# Mutating a minibinder against an anti-sigma factor antagonist

The surface our binder covers is a patch of helices and loops on an anti-sigma factor antagonist from Pseudonocardiaceae. It offers an exposed phenylalanine, several small side chains, and both acidic and basic groups. The binder, a 79-residue miniprotein, meets it mainly with β-strands.

Target sequence: MTQSRTVGGGTPPVDVPARIPPSAVQDHPGVDGFRITVDHAPHRRCAMREETGVPEPSAALASVQVDRSDGVVVLRVSGELDASSADELARPLKSALVDGVRGVVVDLTQVRFLGSAGLESLVTGSKRADGLGVPLLVVAVGRAVLRPIEATGLTAVFTLAETLEEALGRI

Starting binder: PPNEPVRRIRLLSRDGDRAVFEINGRVLTDLHHFEVNGLDLWVYSSSERRYLIVIDIADPTRATVFTSDGHEYVLPLER

Backbone model:
Amino acid sequence: MTQSRTVGGGTPPVDVPARIPPSAVQDHPGVDGFRITVDHAPHRRCAMREETGVPEPSAALASVQVDRSDGVVVLRVSGELDASSADELARPLKSALVDGVRGVVVDLTQVRFLGSAGLESLVTGSKRADGLGVPLLVVAVGRAVLRPIEATGLTAVFTLAETLEEALGRI
Amino acid sequence: PPNEPVRRIRLLSRDGDRAVFEINGRVLTDLHHFEVNGLDLWVYSSSERRYLIVIDIADPTRATVFTSDGHEYVLPLER
């Protein structure tokens, strides 16, 4: 009757072998000058770990660092874009595409997997940018990103650049 | 093994935006679906593996499968 055991709260049906993240050592990604707090990035691990056999949710498959400078918004995407993570891109992309912005760059250089939900977010963003007259450039250079874009016939839909510097120079 | 080459893909069932696939004997459920440019895109994602499956709606006898290590496989789509 003492409630000393928290029922696992449920069973995460996903078969996720969560790797213990090394949260103690790598605390400074994205603290440099390119930081706009769109959402709370990964693991600030504040308080207490869930202690009872309740599994921690998997770390987010993707993260987006947002920087605004001189009317240009840069979204640097890392990781894997699938249905569970695509909102990490879609939300800040929608927020960036507004009247008065000089341009938006989505940098996919650190993306290892570009799935259908990520492609859909980029297509939606491209349509919004066109309607606003705001340039939207996509930095895409690795096979993990370029091949899905090519295979789906979207090469002509996106304005592609090979580096962030190139994309910025075209705004 | 997460980077196992894709040797075989089957479509076991489909009902609208829901489908069940089998890749290398492993049954895949709960895929995300997106249709664009006459293609069906299906994504399976778990902690260990991700697949993007691209199927031409007009010729659904083949599938292109992308894995998260950047490889691409073009295979017959079996039923």
């Amino acid at each position: 009757m003492t409630q000393s055991r928290t029922v696992g709260g449920g069973t995460p049906p996903v078969d996720v072998p969560a790797r213990i993240p090394p949260s103690a050592v790598q605390d400074h990604p994205g603290v440099d000058g390119f930081r706009i707090t769109v959402d709370h990035a990964p693991h600030r691990r504040c308080a207490m770990r869930e202690e009872t056999g309740v599994p921690e949710p998997s770390a987010a498959l993707a993260s987006v660092q947002v920087d605004r400078s001189d009317g240009v918004v840069v979204l640097r995407v890392s990781g894997e874009l699938d249905a569970s993570s695509a909102d990490e891109l879609a939300r800040p992309l929608k927020s960036a595409l507004v009247d008065g912005v000089r341009g938006v760059v989505v940098d996919l250089t650190q993306v290892r997997f570009l799935g259908s939900a990520g492609l859909e977010s980029l297509v939606t963003g491209s349509k919004r940018a066109d309607g606003l007259g705001v340039p939207l450039l996509v930095v895409a250079v690795g096979r993990a990103v370029l091949r899905p874009i090519e295979a789906t016939g979207l090469t002509a839909v996106f304005t592609l650049a090979e580096t962030l510097e190139e994309a910025l120079g075209r705004i | 093994p997460p980077n196992e080459p894709v040797r075989r893909i089957r479509l076991l069932s489909r009902d609208g935006d829901r489908a069940v696939f089998e890749i290398n004997g492993r049954v895949l459920t709960d895929l995300h679906h997106f249709e664009v440019n006459g293609l069906d895109l299906w994504v399976y994602s778990s902690s260990e593996r991700r697949y993007l499956i691209v199927i031409d709606i007009a010729d659904p006898t083949r599938a292109t499968v992308f894995t998260s290590d950047g490889h691409e496989y073009v295979l017959p789509l079996e039923r």

At the outset, binder Val43, Leu52 and Ser68 gather around target Phe113, while binder His32 and Phe34 lie along the helix beginning at target Ser116. Salt bridges join binder Arg50 to target Glu80, and binder Glu72 to target Arg143 and Arg147.

Every structure here, and every gain, loss or tie, is a computational estimate rather than a measurement. Mutations are always in the binder, and each variant is made from and compared with the current lead, initially the starting design.

## Leu39→Met and Phe66→Tyr

Leu39 rests on target Thr152, and Phe66 on target Arg147, Pro148 and Ala151. What is your best estimate: do methionine and tyrosine here strengthen, weaken or preserve binding?

Result: They weaken it greatly, by this estimate, and we keep the starting design. The variant cannot be placed reliably on the target, so we have no new contacts to inspect, and this pair alone cannot tell us which mutation is responsible.

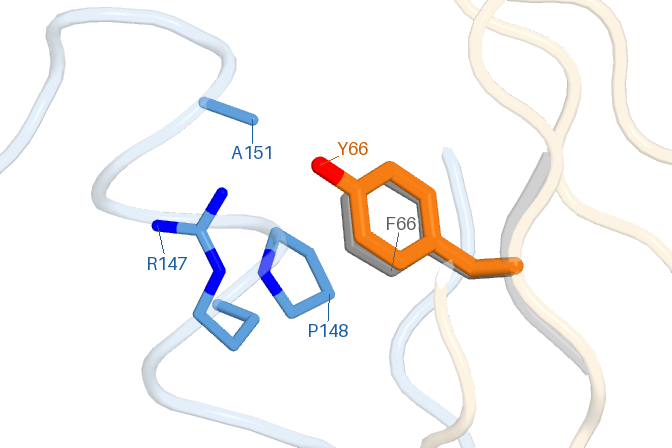
Phe66→Tyr laid onto the earlier pose, with the old side chain gray, the new one orange, and target Arg147, Pro148 and Ala151 blue. The close-ups each come from a single predicted structure, whose polar contacts are dashed; the text goes by what most predictions agree on, which may be fewer bonds.

## Leu39→Met

Now Leu39, against target Thr152, becomes methionine on its own. Which binds more tightly, this variant or the current lead?

Result: The variant, by a large predicted margin, and it takes the lead. Met39 still touches Thr152, but the pose shifts, bringing binder Val36 onto target Leu154 and binder Val54 onto Thr152. The flexible, unbranched side chain may let the sheet settle more closely. We can also infer that Tyr66 spoiled the previous variant, perhaps because its hydroxyl suits that largely nonpolar contact poorly.

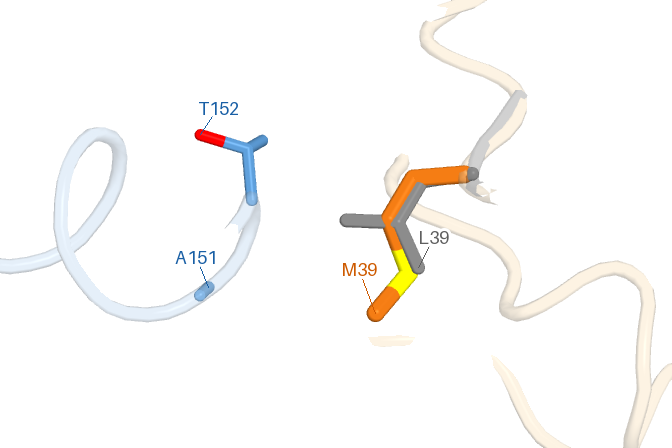
Leu39→Met beside target Ala151 and Thr152.

## Asp30→Asn

Asp30 sits in a loop with no lasting target contact. Is it worth removing its charge with asparagine?

Result: Not for binding; no change is expected, and Asp30 stays. Asn30 only grazes target Gly53, so the charge here probably matters little.

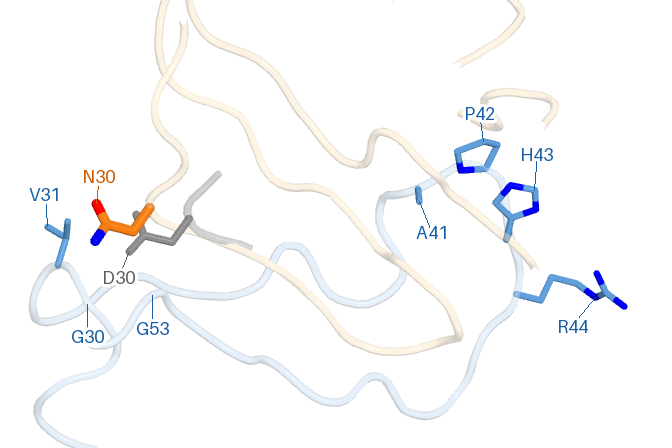
Asp30→Asn with nearby target residues, including His43, Arg44 and Gly53.

## Thr61→Ser and His71→Asp

Neither Thr61, in a loop, nor His71, on strand 8, steadily touches the target. Would you say that serine and aspartate in their places raise binding?

Result: They do, in the prediction, and both are carried forward. Ser61 makes no steady contact, while Asp71 forms a salt bridge with target Arg143. In the shifted pose, binder Arg50 reaches target Leu61, binder Ser68 trades target Phe113 for a hydrogen bond to Glu80, and the backbones of binder Asp69 and target Arg112 hydrogen-bond. Binder Met39 slips off target Thr152. The new charge pair is a plausible cause, but neither mutation is tested alone.

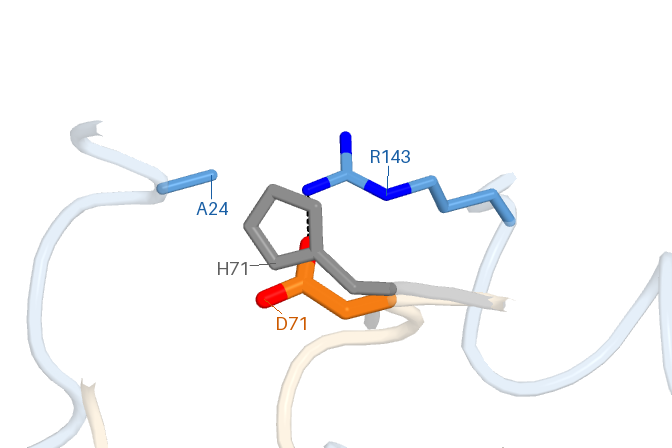
His71→Asp with target Ala24 and Arg143.

## Asn3→Gln and Gly70→Asn

Asn3 is a loop residue without a steady partner, while Gly70, on strand 8, hydrogen-bonds through its backbone to target Arg143. Do you expect these mutations to strengthen, weaken or preserve binding?

Result: They weaken it sharply, by this estimate, and both are dropped. Gln3 finds no partner, and Asn70 merely brushes target Arg143 and Ala144. Binder Val43, Arg50 and Ser68 lose their respective contacts with target Phe113, Leu61 and Glu80. Glycine may permit a backbone shape or close approach that asparagine disturbs, though Gln3 could share the blame.

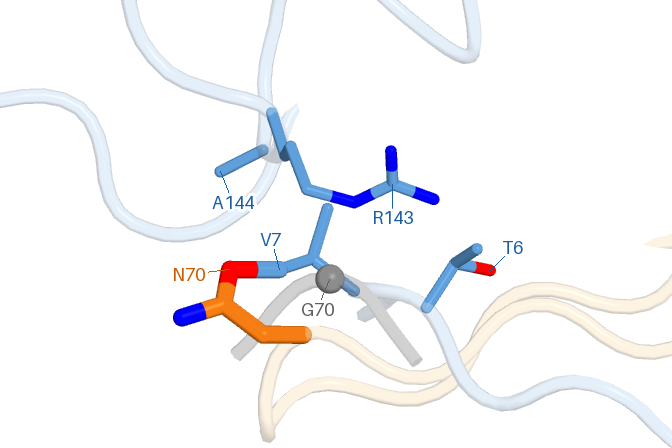
Gly70→Asn with target Thr6, Val7, Arg143 and Ala144.

## Val6→Ile and Val74→Ile

Val6, in a loop, and Val74, on strand 8, have no regular target contact, and each grows by one carbon. Which holds the target more tightly, the variant or the current lead?

Result: The current lead is predicted to, so it stays. Neither isoleucine engages the target, yet the pose moves. Binder Met39 and Ser68 regain their earlier packing, while the contact with target Leu61 and the hydrogen bonds to target Glu80 and Arg112 disappear. Any effect of the added bulk seems indirect.

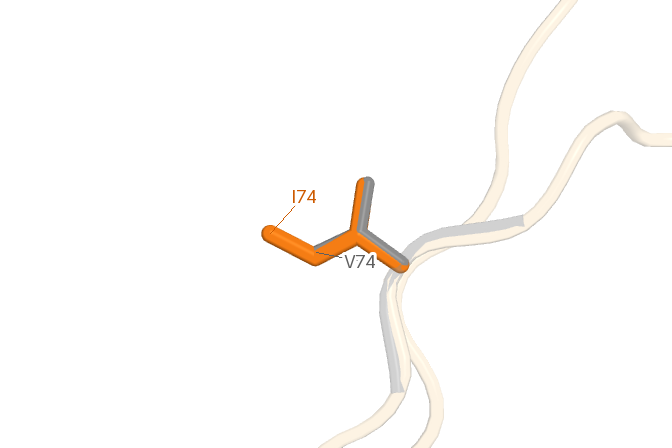
Val74→Ile, with no target residue near enough to draw.

## Val43→Glu

Val43, on strand 5, lies against target Phe113, Gly115 and Ser116. Is a glutamate worth trying here?

Result: Probably, yes. A large gain in binding is predicted, and this becomes the current lead. Glu43 hydrogen-bonds to the backbone of target Ala83, Ser116 and Ala117, and to the Ser116 side chain. Backbone NH groups at the start of a helix lack their usual partners and welcome a carboxylate, which likely outweighs the cost of lying against negatively charged target Asp82.

As the pose adjusts, binder Arg50 forms a salt bridge with Asp82, possibly easing that repulsion. Binder His32 gains a hydrogen bond to target Glu120, and binder Phe34 reaches target Val123.

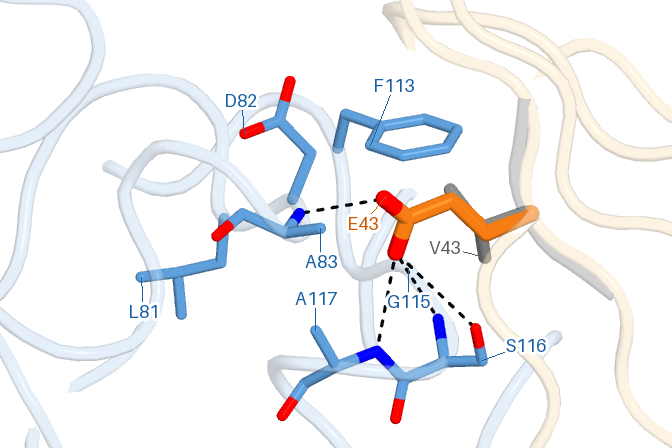
Val43→Glu among target Asp82, Ala83, Phe113, Gly115, Ser116 and Ala117.

## Glu78→Gln

Glu78, in the binder's tail, has no steady partner on the target. Does neutral glutamine raise binding?

Result: It doesn't; predicted binding is flat, and we keep Glu78. Gln78 is equally unengaged, and a new backbone hydrogen bond from binder Asp69 to target Arg143 brings no evident benefit.

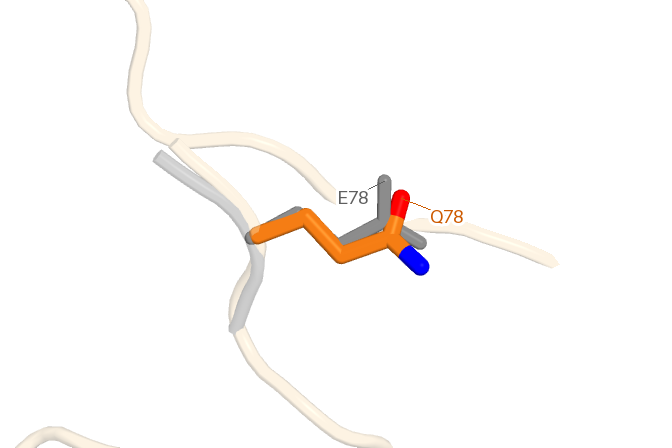
Glu78→Gln, with no target residue within drawing range.

## Ser68→Asn

Ser68, on strand 7, hydrogen-bonds to target Glu80. Will the larger asparagine strengthen, weaken or preserve binding?

Result: It preserves it, by this estimate, and the lead is unchanged. Asn68 leans on target Phe113 instead, and binder Arg50 loses its salt bridge to target Asp82. The new packing may roughly offset the lost polar contacts.

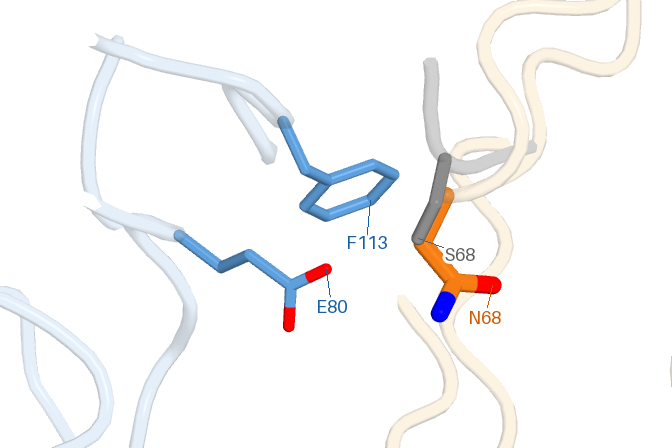
Ser68→Asn beside target Glu80 and Phe113.

## Leu75→Thr

Leu75, on strand 8, makes no sustained target contact. Which binds more tightly, the threonine variant or the current lead?

Result: Neither; they look equivalent in the prediction, and Leu75 stays. Thr75 also lacks a partner. The modelled pose is different, which the contacts at this position don't explain.

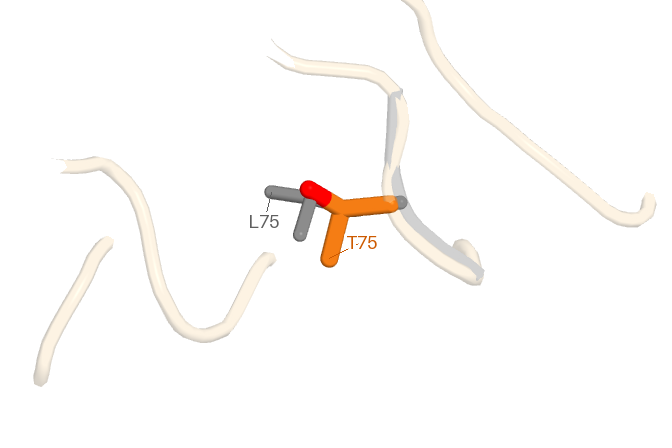
Leu75→Thr, with no target residue close enough to show.

## Pro76→Ser

Next door, Pro76 also has no steady hold on the target. Is it worth exchanging its rigid ring for serine?

Result: Not for binding, which is expected to stay level, so we keep proline. Ser76 gains no contact, and the interface apparently does not depend on rigidity here.

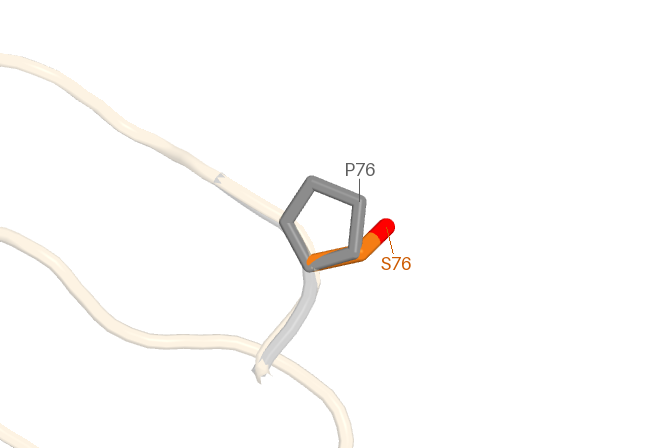
Pro76→Ser, with no target residue in view.

## Pro5→Gln

Pro5 lies in the binder's opening loop, without a consistent target contact. Does glutamine there raise binding?

Result: It doesn't; computed binding is about the same, and the lead stands. Gln5 probably adds little because its amide finds no lasting partner on the target.

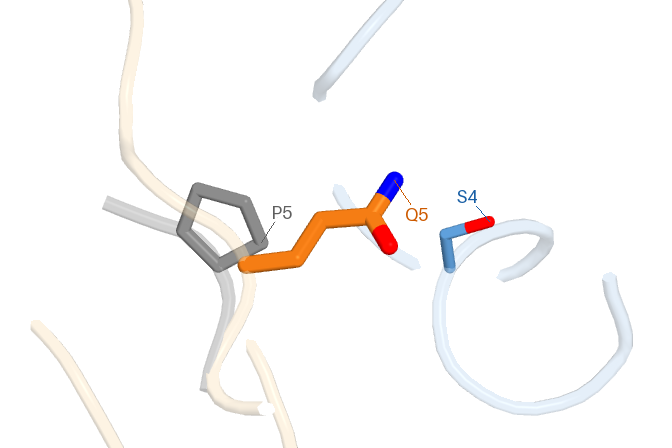
Pro5→Gln near target Ser4.

## Glu78→Leu

We return to Glu78, still without a target partner. Does hydrophobic leucine strengthen, weaken or preserve binding?

Result: It preserves it, by this estimate, and is not adopted. Leu78 makes no steady contact either. Charged, polar and nonpolar side chains fare alike here, suggesting that the position lies outside the working interface.

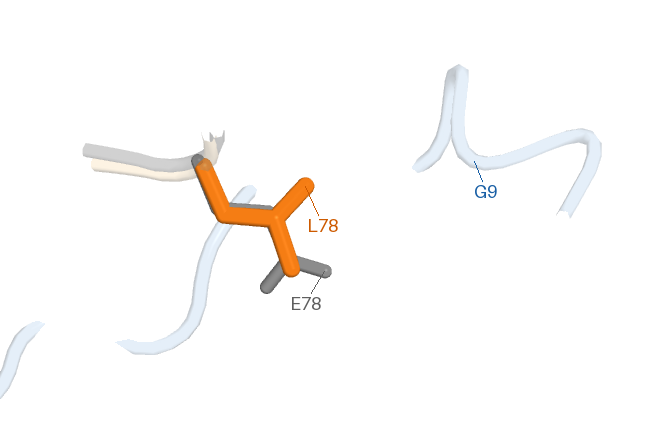
Glu78→Leu near target Gly9.

## Leu41→Ser and Arg62→Lys

Leu41, on strand 5, sits against target Ser116, Leu119 and Thr152, whereas Arg62, on strand 7, has no regular contact. Compare the double variant with the current lead: which binds more tightly?

Result: Neither, as modelled, and the lead stays. Ser41 only skims Ser116 and Thr152, and Lys62 remains unengaged. Binder Glu43 loses its bond to the Ser116 side chain, but binder His32 gains a backbone hydrogen bond with that residue. Binder Phe34 reaches Leu119, and binder Val54 reaches target Ala151. These neighbors may compensate for the missing leucine.

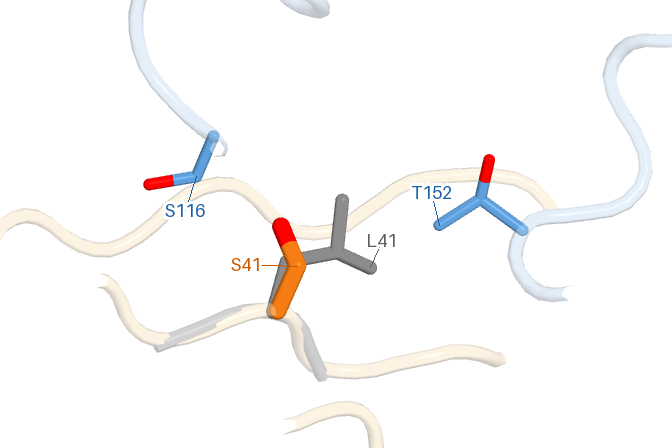
Leu41→Ser beside target Ser116 and Thr152.

## Val54→Phe

Val54, on strand 6, touches target Thr152. Is an aromatic ring worth putting here?

Result: Probably not; binding is predicted to fall, and we keep valine. Phe54 contacts target Pro148, Ala151 and Thr152, but the binder takes a different pose. The ring may be too bulky for the earlier fit, so touching more residues need not make a better interface.

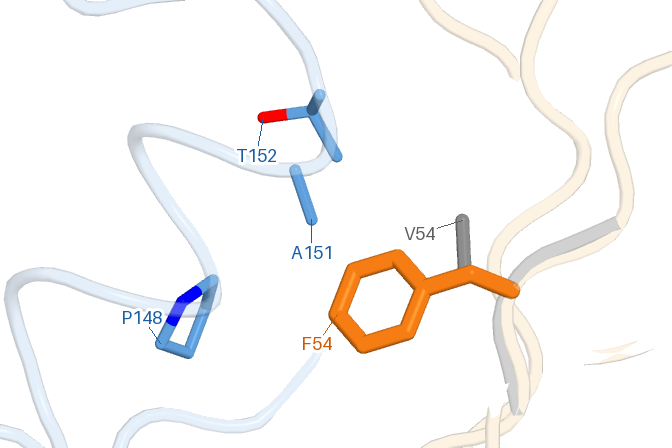
Val54→Phe with target Pro148, Ala151 and Thr152.

## Arg8→Ile

Arg8, on strand 1, has no stable contact with the target. Does isoleucine, a good strand former, raise binding?

Result: It doesn't; the prediction is flat, and Arg8 remains. Ile8 is likewise out of contact, which probably explains the indifference.

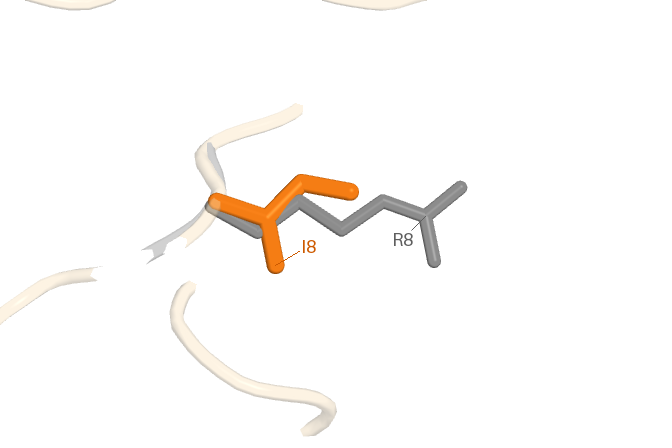
Arg8→Ile, with no target residue nearby to draw.

## Glu4→Gln

Glu4, in the opening loop, lacks a steady target partner. What is your estimate for glutamine: stronger, weaker or preserved binding?

Result: Preserved, by this estimate, and the lead holds. Gln4 makes no lasting contact. The backbone hydrogen bond between binder Asp69 and target Arg143 appears again, still without evident benefit.

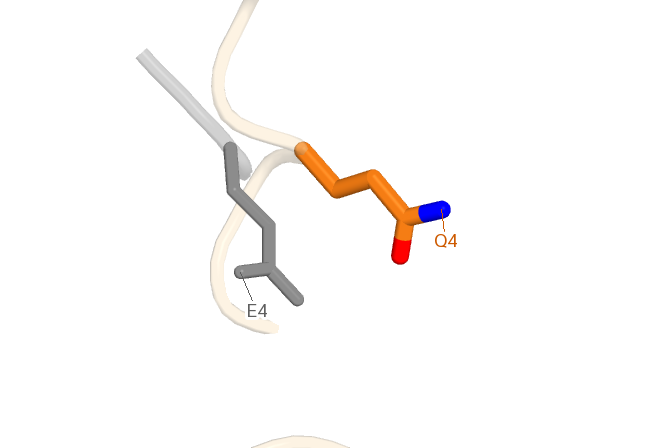
Glu4→Gln, with no target residue close enough to appear.

## The final design

The best design overall is the Val43→Glu variant, which also carries Leu39→Met, Thr61→Ser and His71→Asp. It is predicted to bind far better than the starting design, and its interface is modelled with confidence.

Final binder: PPNEPVRRIRLLSRDGDRAVFEINGRVLTDLHHFEVNGMDLWEYSSSERRYLIVIDIADPSRATVFTSDGDEYVLPLER

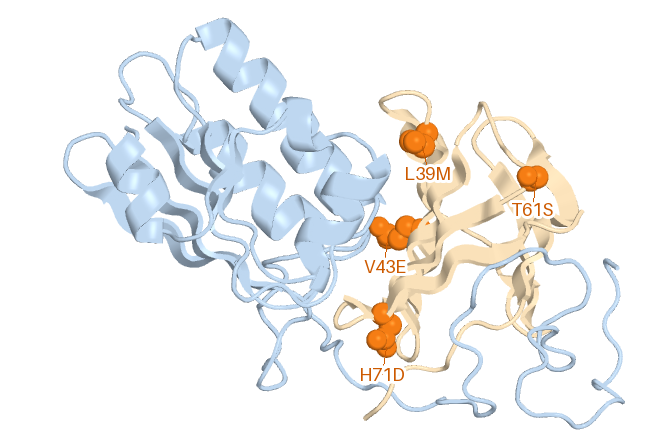
The final complex, with the target pale blue, the binder pale orange, and side chains that differ from the start as orange spheres.

## What does this target want from a binder?

The predictions favor glutamate at binder position 43, where it can accept hydrogen bonds from target Ala83 and the start of the Ser116 helix. Binder His32 and Phe34 cover that helix, while binder Arg50 supplies a positive charge for target Glu80 and Asp82.

Around target Pro148, Ala151 and Thr152, they favor nonpolar side chains of suitable size: flexible methionine at binder position 39, compact valine at 54 and phenylalanine at 66. Acidic residues appear to suit the target's arginines. Binder Glu72 pairs with Arg147, and Asp71 arrives in a favorable double mutation, although its bridge to Arg143 is not among the final design's steady contacts.

The predictions argue against phenylalanine at binder position 54, tyrosine at 66, and the pairs Asn3→Gln with Gly70→Asn and Val6→Ile with Val74→Ile. Positions 41 and 68 tolerate the replacements tried, and single mutations away from the interface leave expected binding about where it is.